# Editing an antibody Fv against a pentapeptide repeat protein

The target is a pentapeptide repeat-containing protein from Alphaproteobacteria bacterium MarineAlpha9_Bin6.

Target sequence: MGCQLDGADFRNSNLSKANFSFASLRGSDLAFASMRQTNLGVANLRGANLYYADLRRANLHKANLSGANLYGANLSSANLKDATLEGALFCKAKMPWGEDHSDCAE

Starting Fv, with VH and VL each numbered sequentially: VH: QVQLQESGPGLVKPSETLSLTCTVSGGSMRGYDWSWVRQPPGKGLEWIGYIDYKGLTLYNPSLKSRLTISVDMSKSQFSLTLSSATAADTAVYYCAREPTDVSPGGFDYWGQGTLVTVSS VL: DIVMTQSPLSLPVTPGEPASISCRSSQSYELGRGGYPLAWYLQKPGQSPQLLIYLVSKRYSGVPDRFSGSGSGTDFTLKISRVEAEDVGVYYCMQQTTTSDTFGQGTRLEIK

Here is the predicted structure of the unmutated complex.
Amino acid sequence: MGCQLDGADFRNSNLSKANFSFASLRGSDLAFASMRQTNLGVANLRGANLYYADLRRANLHKANLSGANLYGANLSSANLKDATLEGALFCKAKMPWGEDHSDCAE
Amino acid sequence: QVQLQESGPGLVKPSETLSLTCTVSGGSMRGYDWSWVRQPPGKGLEWIGYIDYKGLTLYNPSLKSRLTISVDMSKSQFSLTLSSATAADTAVYYCAREPTDVSPGGFDYWGQGTLVTVSS
Amino acid sequence: DIVMTQSPLSLPVTPGEPASISCRSSQSYELGRGGYPLAWYLQKPGQSPQLLIYLVSKRYSGVPDRFSGSGSGTDFTLKISRVEAEDVGVYYCMQQTTTSDTFGQGTRLEIK
Repeated sequence: MGCQLDGADFRNSNLSKANFSFASLRGSDLAFASMRQTNLGVANLRGANLYYADLRRANLHKANLSGANLYGANLSSANLKDATLEGALFCKAKMPWGEDHSDCAE
Repeated sequence: QVQLQESGPGLVKPSETLSLTCTVSGGSMRGYDWSWVRQPPGKGLEWIGYIDYKGLTLYNPSLKSRLTISVDMSKSQFSLTLSSATAADTAVYYCAREPTDVSPGGFDYWGQGTLVTVSS
Repeated sequence: DIVMTQSPLSLPVTPGEPASISCRSSQSYELGRGGYPLAWYLQKPGQSPQLLIYLVSKRYSGVPDRFSGSGSGTDFTLKISRVEAEDVGVYYCMQQTTTSDTFGQGTRLEIK
């Protein structure tokens, strides 16, 4: 927790149940990562790539996801309360409030 | 059609381990979470915990210290053990399925339930 | 550590009349943007529970449209617009969190 991991390559990694609370993960590549039940509370995920990441039941309370790529991500049952989502891409995302296609391009 | 069936001993002595198996037929275990839920006679439902097909678990905190859930993909089964059984563990035990492709989907298929009595 | 409290615990209803069941959580567990991980189940006499409603208000496949769910914050409601004899049983709400699932204590619906 509290790790400095900006720009890290976690593609296809199994990070389930890991504790990344307060971590800096700006611009990290988490595409296709397994992140079920991962604690990302107050983590900085600004600009991170979460393309098709599996975040079911993850804790993202107060996380910064501004500009993150959530295309195809599965955030069902994840806690996004008070998270910052400005500019995030939601196409085909499975969000805790339902599937979100708001940013799908043609 | 997916079917779930609980099996195991119906009578367990106090201090011994309660063990149950759920057999899944008519479908794949992949892409689902597999839960145990119990119901003491005449009382309400209590969630026990789940396992996914890769073996990742989440346990009810009140039972966590005594609880193990495991999966055997080759047999299409998942199992429950609850150590140090007491009379408070007497219940009908259900296994149940939760789809992971909806947010959140609830338990869409349930087994018929099996009664386990903890008695000397 | 969420506690789910249902009211009433027993609900006698005349067939054809509406019914309303309340479920309250001890704390709000909003997932963001007004999403709540709350479901409703019916357990008919002698049967396993069956899913009726998920995500507060979404009906599970095959569930009649006389069943509806609503609510936000800590207060959630299941409504049956016209009770039928086949609706008899115990109704449970359930809320998921990142660490557990928690059922309410149940509401027994009976025909009077």

All structures here were computed rather than measured, so every effect on binding is a prediction.

## 1. VH Thr57 to His

VH Thr57 to His may render the binder less potent at binding the target than the parent sequence, here the starting design. Thr57, in CDR-H2, had hydrogen-bonded through its backbone to target Lys17. With His, the complex could not be modeled reliably. A backbone bond need not depend on the side chain, so the old contact did not explain the loss. Thr57 stayed.

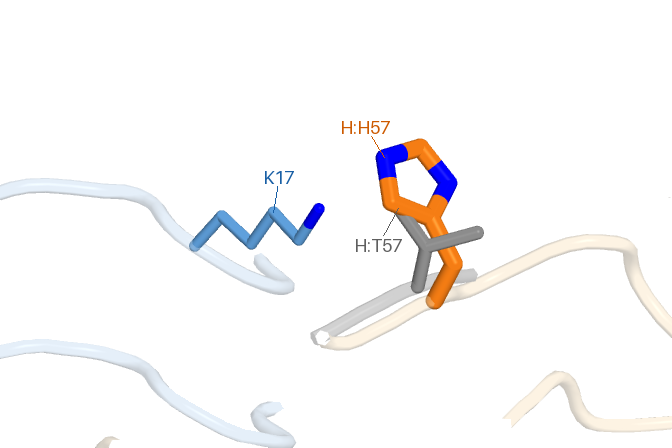
VH Thr57 to His near target Lys17, with the old side chain gray, the new one orange and target residues blue. These views use one predicted model apiece and draw its polar contacts as dashes; the text goes by what most predictions agree on, which may be fewer bonds.

## 2. VH Leu58 to Met, VH Pro104 to Gly and VL Thr98 to Ile

In the presence of VH Leu58 to Met, VH Pro104 to Gly and VL Thr98 to Ile, predicted binding appeared enhanced. Met58 lay against target Gln37 and Arg57, as Leu had. In CDR-H3, Pro104 had grazed target Ser77 and Pro96, while Gly grazed only Ser77. In CDR-L3, Thr98 had rested on target Arg57, whereas Ile rested on Asn59.

VH Val102 also gained a backbone hydrogen bond to target Arg56. No single edit could be credited, and all three entered the parent sequence.

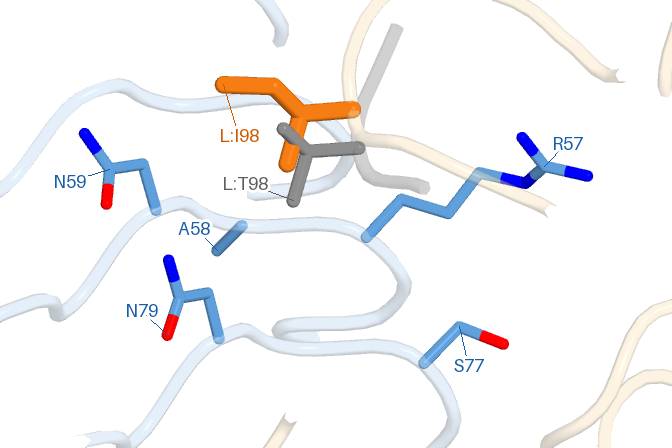
VL Thr98 to Ile, with target Arg57, Ala58, Asn59, Ser77 and Asn79.

## 3. VH Leu56 to Phe

Benchmarked against the parent sequence, the VH Leu56 to Phe variant ranked about equally for predicted binding. Both side chains covered target Ser16, Lys17 and Arg36. Nearby, VH Asp52 lost its salt bridge to Arg36, and VH Tyr50 left target Gln37 and Arg57 to hydrogen-bond with Arg36. VH Thr100 and VL Tyr29 gained hydrogen bonds to target Arg56 and Ser77, respectively. Gains and losses may have canceled, and Leu56 was kept.

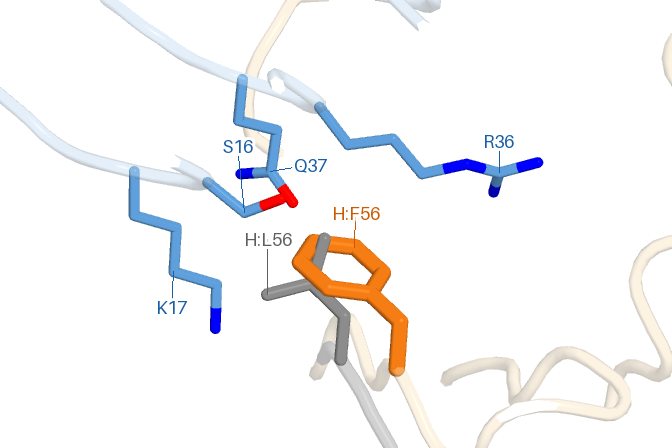
VH Leu56 to Phe, with target Ser16, Lys17, Arg36 and Gln37.

## 4. VH Asp33 to Asn

The predicted outcome of VH Asp33 to Asn was a strongly destabilized complex. Asp33, in CDR-H1, had formed salt bridges with target Arg36 and Arg56, and the variant yielded no trustworthy bound structure. Asn is nearly the same size as Asp but neutral, which suggested that these arginines needed a negative partner. The edit was dropped.

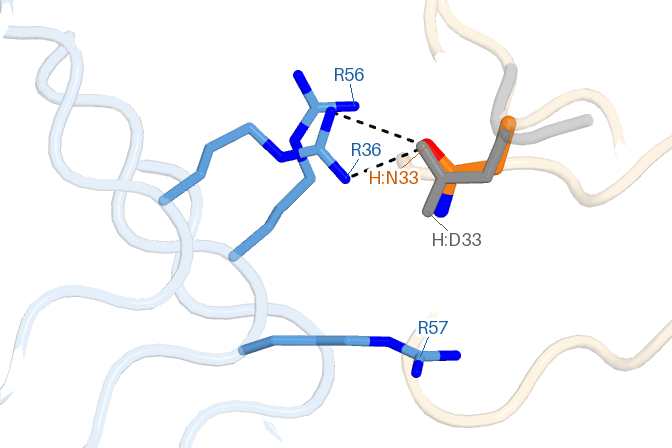
VH Asp33 to Asn, with target Arg36, Arg56 and Arg57.

## 5. VH Asp33 to Leu, VH Tyr50 to His and VH Met58 to Leu

With VH Asp33 to Leu, VH Tyr50 to His and VH Met58 to Leu, predicted affinity fell steeply. In the parent sequence, Tyr50 had hydrogen-bonded to target Gln37 and leaned on Arg57, while Met58 touched both. The variant's placement was too uncertain to read new contacts. Leu cannot supply the salt bridges of VH Asp33, a plausible cause, although the edits were not separated. None was kept.

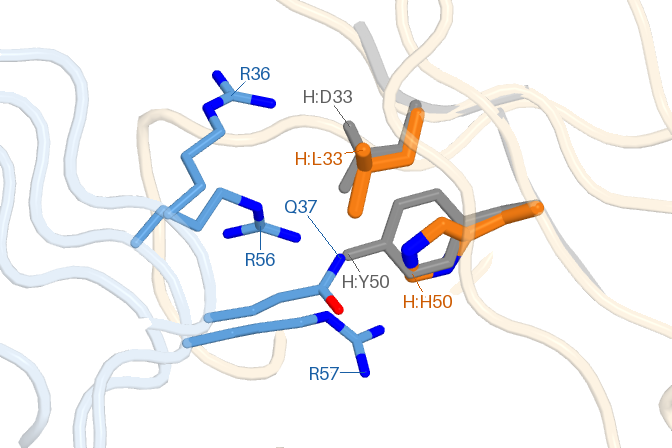
VH Asp33 to Leu and VH Tyr50 to His, laid onto the earlier design's pose, with target Arg36, Gln37, Arg56 and Arg57.

## 6. VL Gly32 to Phe

VL Gly32 to Phe may render the binder far less potent than the parent sequence. Gly32, in CDR-L1, had only brushed target Lys81 and Trp97, and no dependable binding arrangement emerged with Phe. A glycine with little contact can still matter, because it fits tight spaces and permits backbone angles that other residues resist. Either could have applied here, and Gly32 remained.

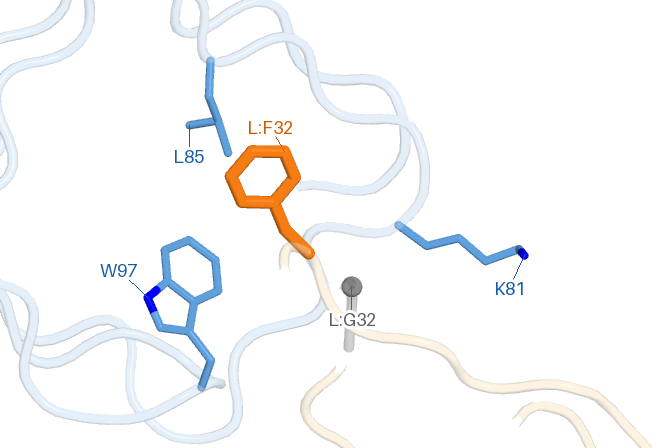
VL Gly32 to Phe, with target Lys81, Leu85 and Trp97.

## 7. VH Tyr50 to Arg, VH Pro99 to Leu and VL Leu31 to Phe

In the presence of VH Tyr50 to Arg, VH Pro99 to Leu and VL Leu31 to Phe, predicted binding appeared greatly diminished. Tyr50 had engaged target Gln37 and Arg57, and Pro99 had skimmed Arg56. Leu31 had nestled against target Ser77 and Pro96, forming backbone-to-backbone hydrogen bonds with Leu80 and Lys81.

The variant could not be placed with confidence. Charge repulsion near target Arg57, a reshaped CDR-H3 or crowding in CDR-L1 could each have contributed. All three edits were discarded.

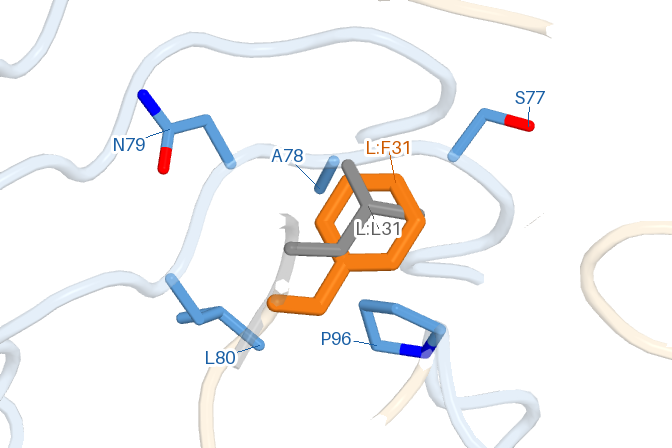
VL Leu31 to Phe, with target Ser77, Ala78, Asn79, Leu80 and Pro96.

## 8. VL Gln96 to Ile

Benchmarked against the parent sequence, the VL Gln96 to Ile variant ranked about level for predicted binding. Gln96, in CDR-L3, had pressed against target Arg57 and hydrogen-bonded to Ser77. Ile lost that bond and only just reached Arg57. Meanwhile, VH Thr100 gained contact with target Arg36 and a backbone hydrogen bond to Arg56, perhaps compensating. Gln96 was retained.

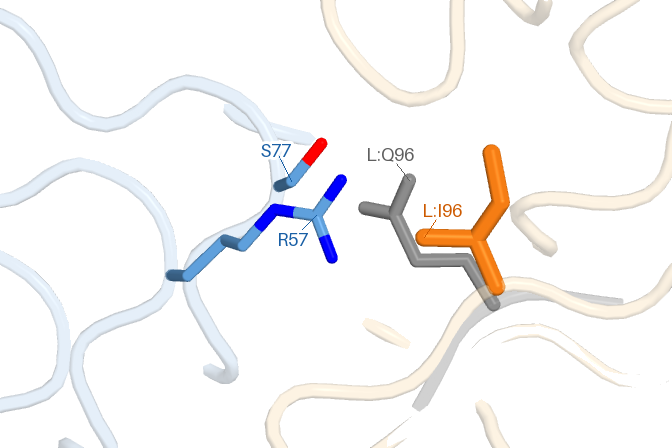
VL Gln96 to Ile, with target Arg57 and Ser77.

## 9. VH Asp33 to Glu, VH Asp52 to Thr and VL Gly32 to Tyr

The predicted outcome of VH Asp33 to Glu, VH Asp52 to Thr and VL Gly32 to Tyr was severe destabilization, with no reliable model of the complex. Glu kept the charge that had paired with target Arg36 and Arg56 but lengthened the side chain. Thr removed another salt bridge partner of Arg36, and Tyr put a ring where glycine had brushed target Lys81 and Trp97. Whether Glu alone would serve remained unknown, and the parent sequence stood.

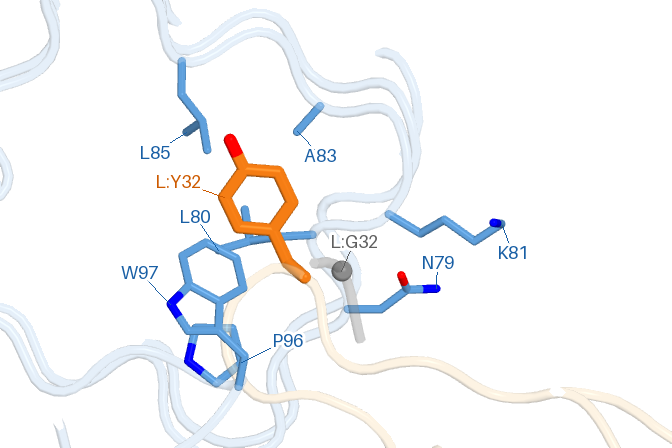
VL Gly32 to Tyr, laid onto the earlier design's pose, with target residues including Leu80, Lys81, Pro96 and Trp97.

## 10. VH Asp33 to Tyr

With VH Asp33 to Tyr, computed affinity dropped sharply, and the binder's position became uncertain. An aromatic ring can stack against arginine, but it apparently could not replace the salt bridges to target Arg36 and Arg56. Together with the Asn result, this pointed to charge as a requirement. Asp33 stayed.

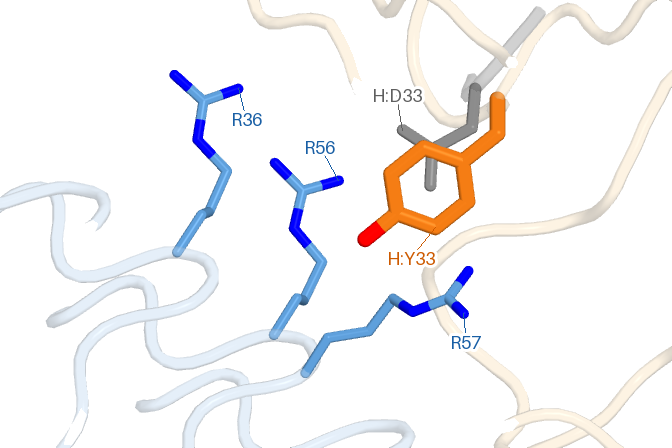
VH Asp33 to Tyr, with target Arg36, Arg56 and Arg57.

## 11. VL Gly32 to Ala

VL Gly32 to Ala may render the binder less potent than the parent sequence. Where glycine had lightly met target Lys81 and Trp97, Ala sat against Leu80 and Trp97. However, VH Val102 lost its backbone hydrogen bond to target Arg56. VH Ser103 also lost bonds to the backbone of target Ser77 and Pro96, while gaining one to Met95. Even a methyl group seemed enough to disturb the fit, and Gly32 was kept.

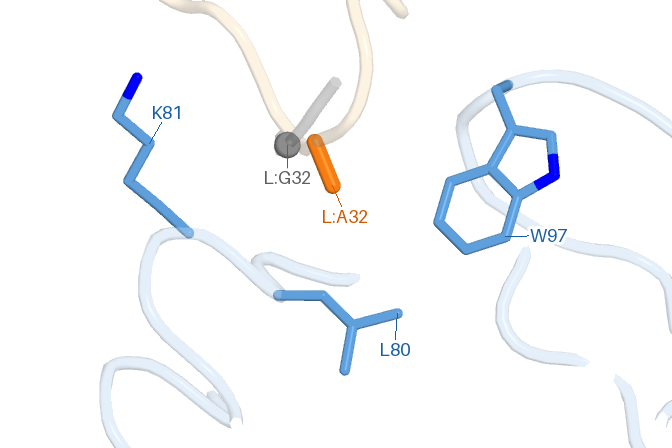
VL Gly32 to Ala, with target Leu80, Lys81 and Trp97.

## 12. VH Val102 to Lys

In the presence of VH Val102 to Lys, predicted binding appeared essentially unaffected. Both residues hydrogen-bonded to target Arg56 through the backbone, and Lys added no steady contact. This CDR-H3 position seemed to work through its main chain, which would explain its tolerance of such a different side chain. The edit was not adopted.

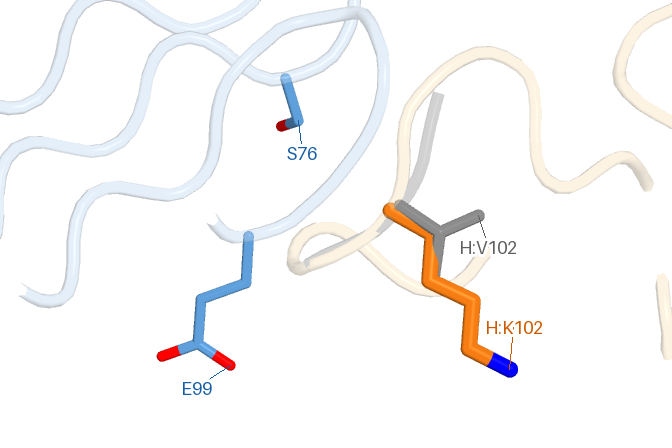
VH Val102 to Lys, with target Ser76 and Glu99.

## 13. VL Gly35 to Trp

Benchmarked against the parent sequence, the VL Gly35 to Trp variant ranked about equally for predicted binding. Gly35, in CDR-L1, had scarcely reached target Trp97. The new ring lay against it, and VL Glu30 drew closer to target Lys81. These added contacts brought no clear benefit, for reasons the model did not reveal, so the edit was set aside.

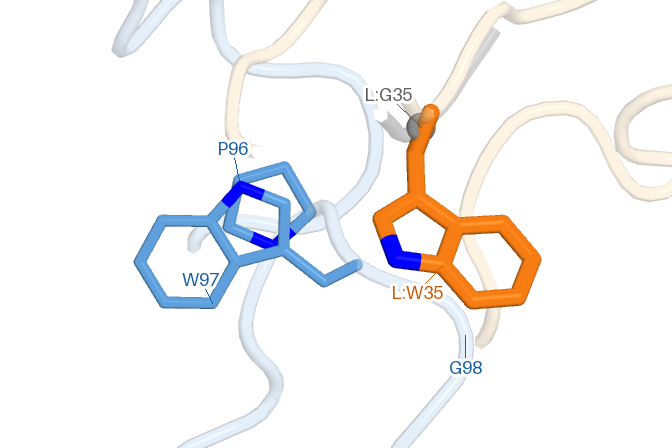
VL Gly35 to Trp, with target Pro96, Trp97 and Gly98.

## 14. VL Glu30 to Asp

The predicted outcome of VL Glu30 to Asp was a complex of about unchanged stability. The shorter acid preserved the salt bridge to target Lys81 and also nestled against that residue, while VL Leu31 gained contact with target Asn79. Lysine's flexible side chain could presumably meet either acid. Glu30 remained.

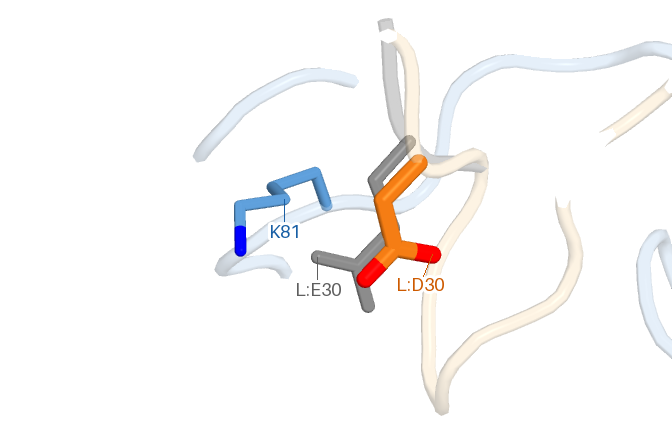
VL Glu30 to Asp, with target Lys81.

## 15. VH Met58 to Asp

With VH Met58 to Asp, predicted affinity fell. Met had rested on target Gln37 and Arg57, whereas Asp only grazed Gln37 and formed no salt bridge with the arginine. VL Leu31 gained contact with target Asn79, evidently too little to compensate. The position seemed to favor a longer, nonpolar side chain that could cover the carbon stems of those residues. Met58 stayed.

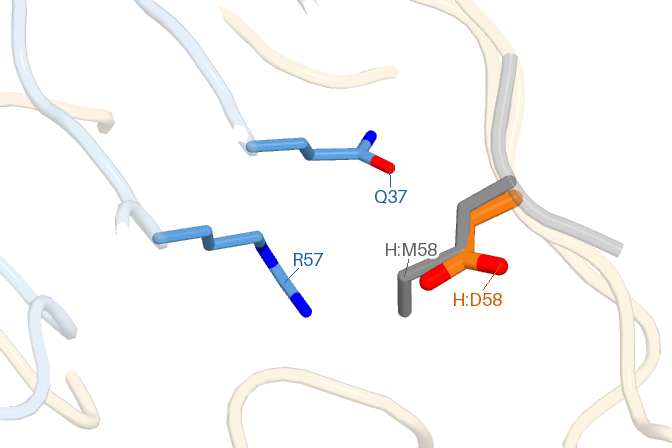
VH Met58 to Asp, with target Gln37 and Arg57.

## 16. VL Gly32 to Lys

VL Gly32 to Lys may render the binder much less potent than the parent sequence. No credible bound structure was obtained. Repulsion from target Lys81, which glycine had brushed, was possible. Yet neutral Ala and Phe had also fared worse, so limited room or a need for glycine's backbone freedom was the broader inference. The edit was dropped.

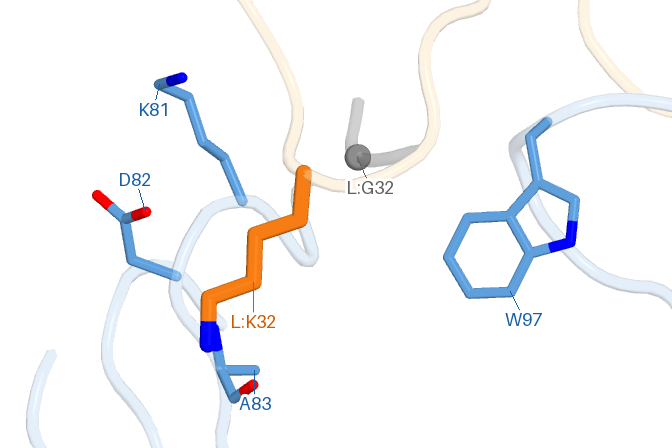
VL Gly32 to Lys, laid onto the earlier design's pose, with target Lys81, Asp82, Ala83 and Trp97.

## 17. VL Gly35 to Ala

In the presence of VL Gly35 to Ala, predicted binding appeared enhanced. The methyl group turned a glancing touch on target Trp97 into close contact, with no other changes seen. Trp at this position had reached the same residue without benefit, so Ala may have supplied the contact without the cost of accommodating a large ring. It joined the parent sequence.

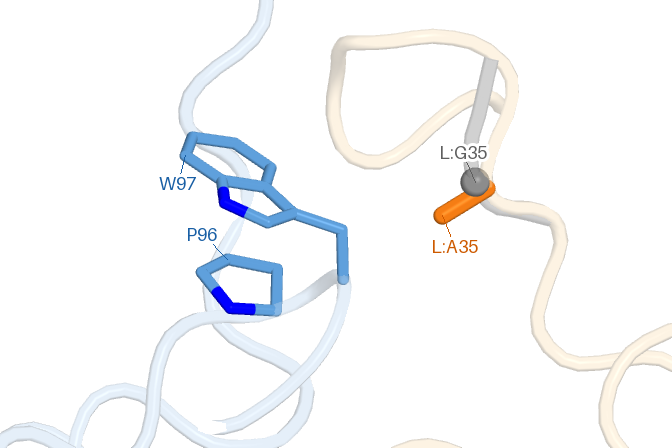
VL Gly35 to Ala, with target Pro96 and Trp97.

## 18. VL Pro37 to Gly

Benchmarked against the parent sequence, the VL Pro37 to Gly variant ranked higher for predicted binding. Neither residue at this CDR-L1 position made steady contact with the target. However, VH Met58, VL Gln96 and VL Ile98 all gained contact with target Arg57. Removing proline's constraint may have let the loops settle differently, an indirect effect. The edit was carried forward.

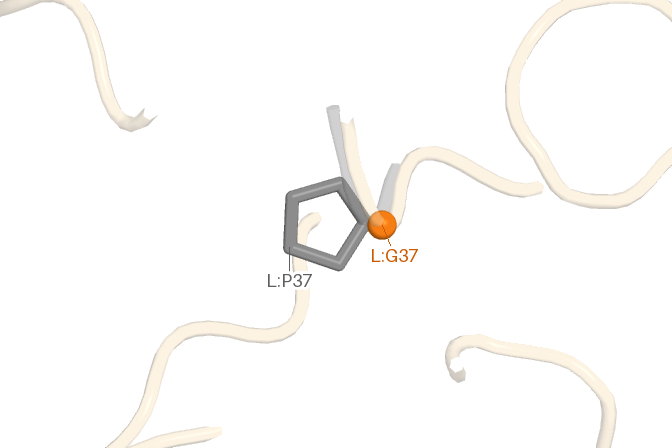
VL Pro37 to Gly, with no target residue close enough to be drawn.

## The final design

Variant 18 was the best overall, ranking far above the start for predicted binding, with a confidently modeled interface. It carried VH Leu58 to Met, VH Pro104 to Gly, VL Thr98 to Ile, VL Gly35 to Ala and VL Pro37 to Gly.

Final sequence: VH: QVQLQESGPGLVKPSETLSLTCTVSGGSMRGYDWSWVRQPPGKGLEWIGYIDYKGLTMYNPSLKSRLTISVDMSKSQFSLTLSSATAADTAVYYCAREPTDVSGGGFDYWGQGTLVTVSS VL: DIVMTQSPLSLPVTPGEPASISCRSSQSYELGRGAYGLAWYLQKPGQSPQLLIYLVSKRYSGVPDRFSGSGSGTDFTLKISRVEAEDVGVYYCMQQTITSDTFGQGTRLEIK

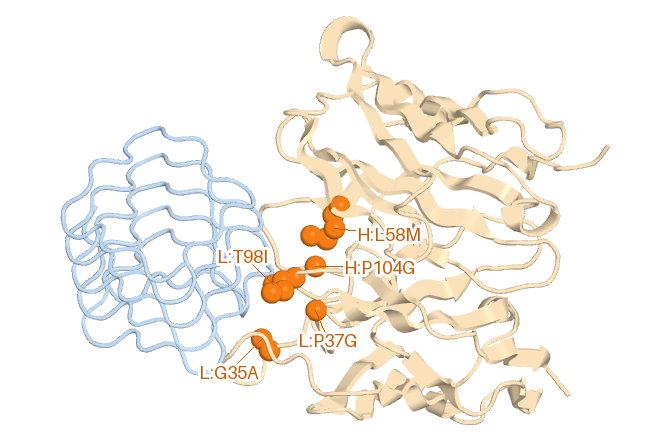
The whole final complex, with the target pale blue, the binder pale orange and side chains that differ from the start as orange spheres.

## What this target wants from a binder

The predictions favored acids facing the target's basic loop residues. VH Asp33 paired with Arg36 and Arg56, and every variant replacing it fared far worse. VH Asp52, VH Glu98 and VL Asp101 added salt bridges across target Arg36, Arg56 and Arg57, though none was edited alone. Opposite target Lys81, either Glu or Asp served at VL position 30.

Around these charges, the models favored nonpolar cover: Leu or Phe at VH position 56, VH Met58 over target Gln37 and Arg57, and a small VL Ala35 against target Trp97. VH Tyr50 and VL Ile98 also lay against target Arg57, while VH Thr57, VH Val102 and VL Leu31 contributed backbone hydrogen bonds. Glycine was favored at VL positions 32 and 37, probably for loop shape or fit.

The predictions argued against removing the charge of VH Asp33, adding a side chain at VL Gly32, or placing His at VH position 57 or Asp at VH position 58. Extra contact alone did not reliably improve predicted binding.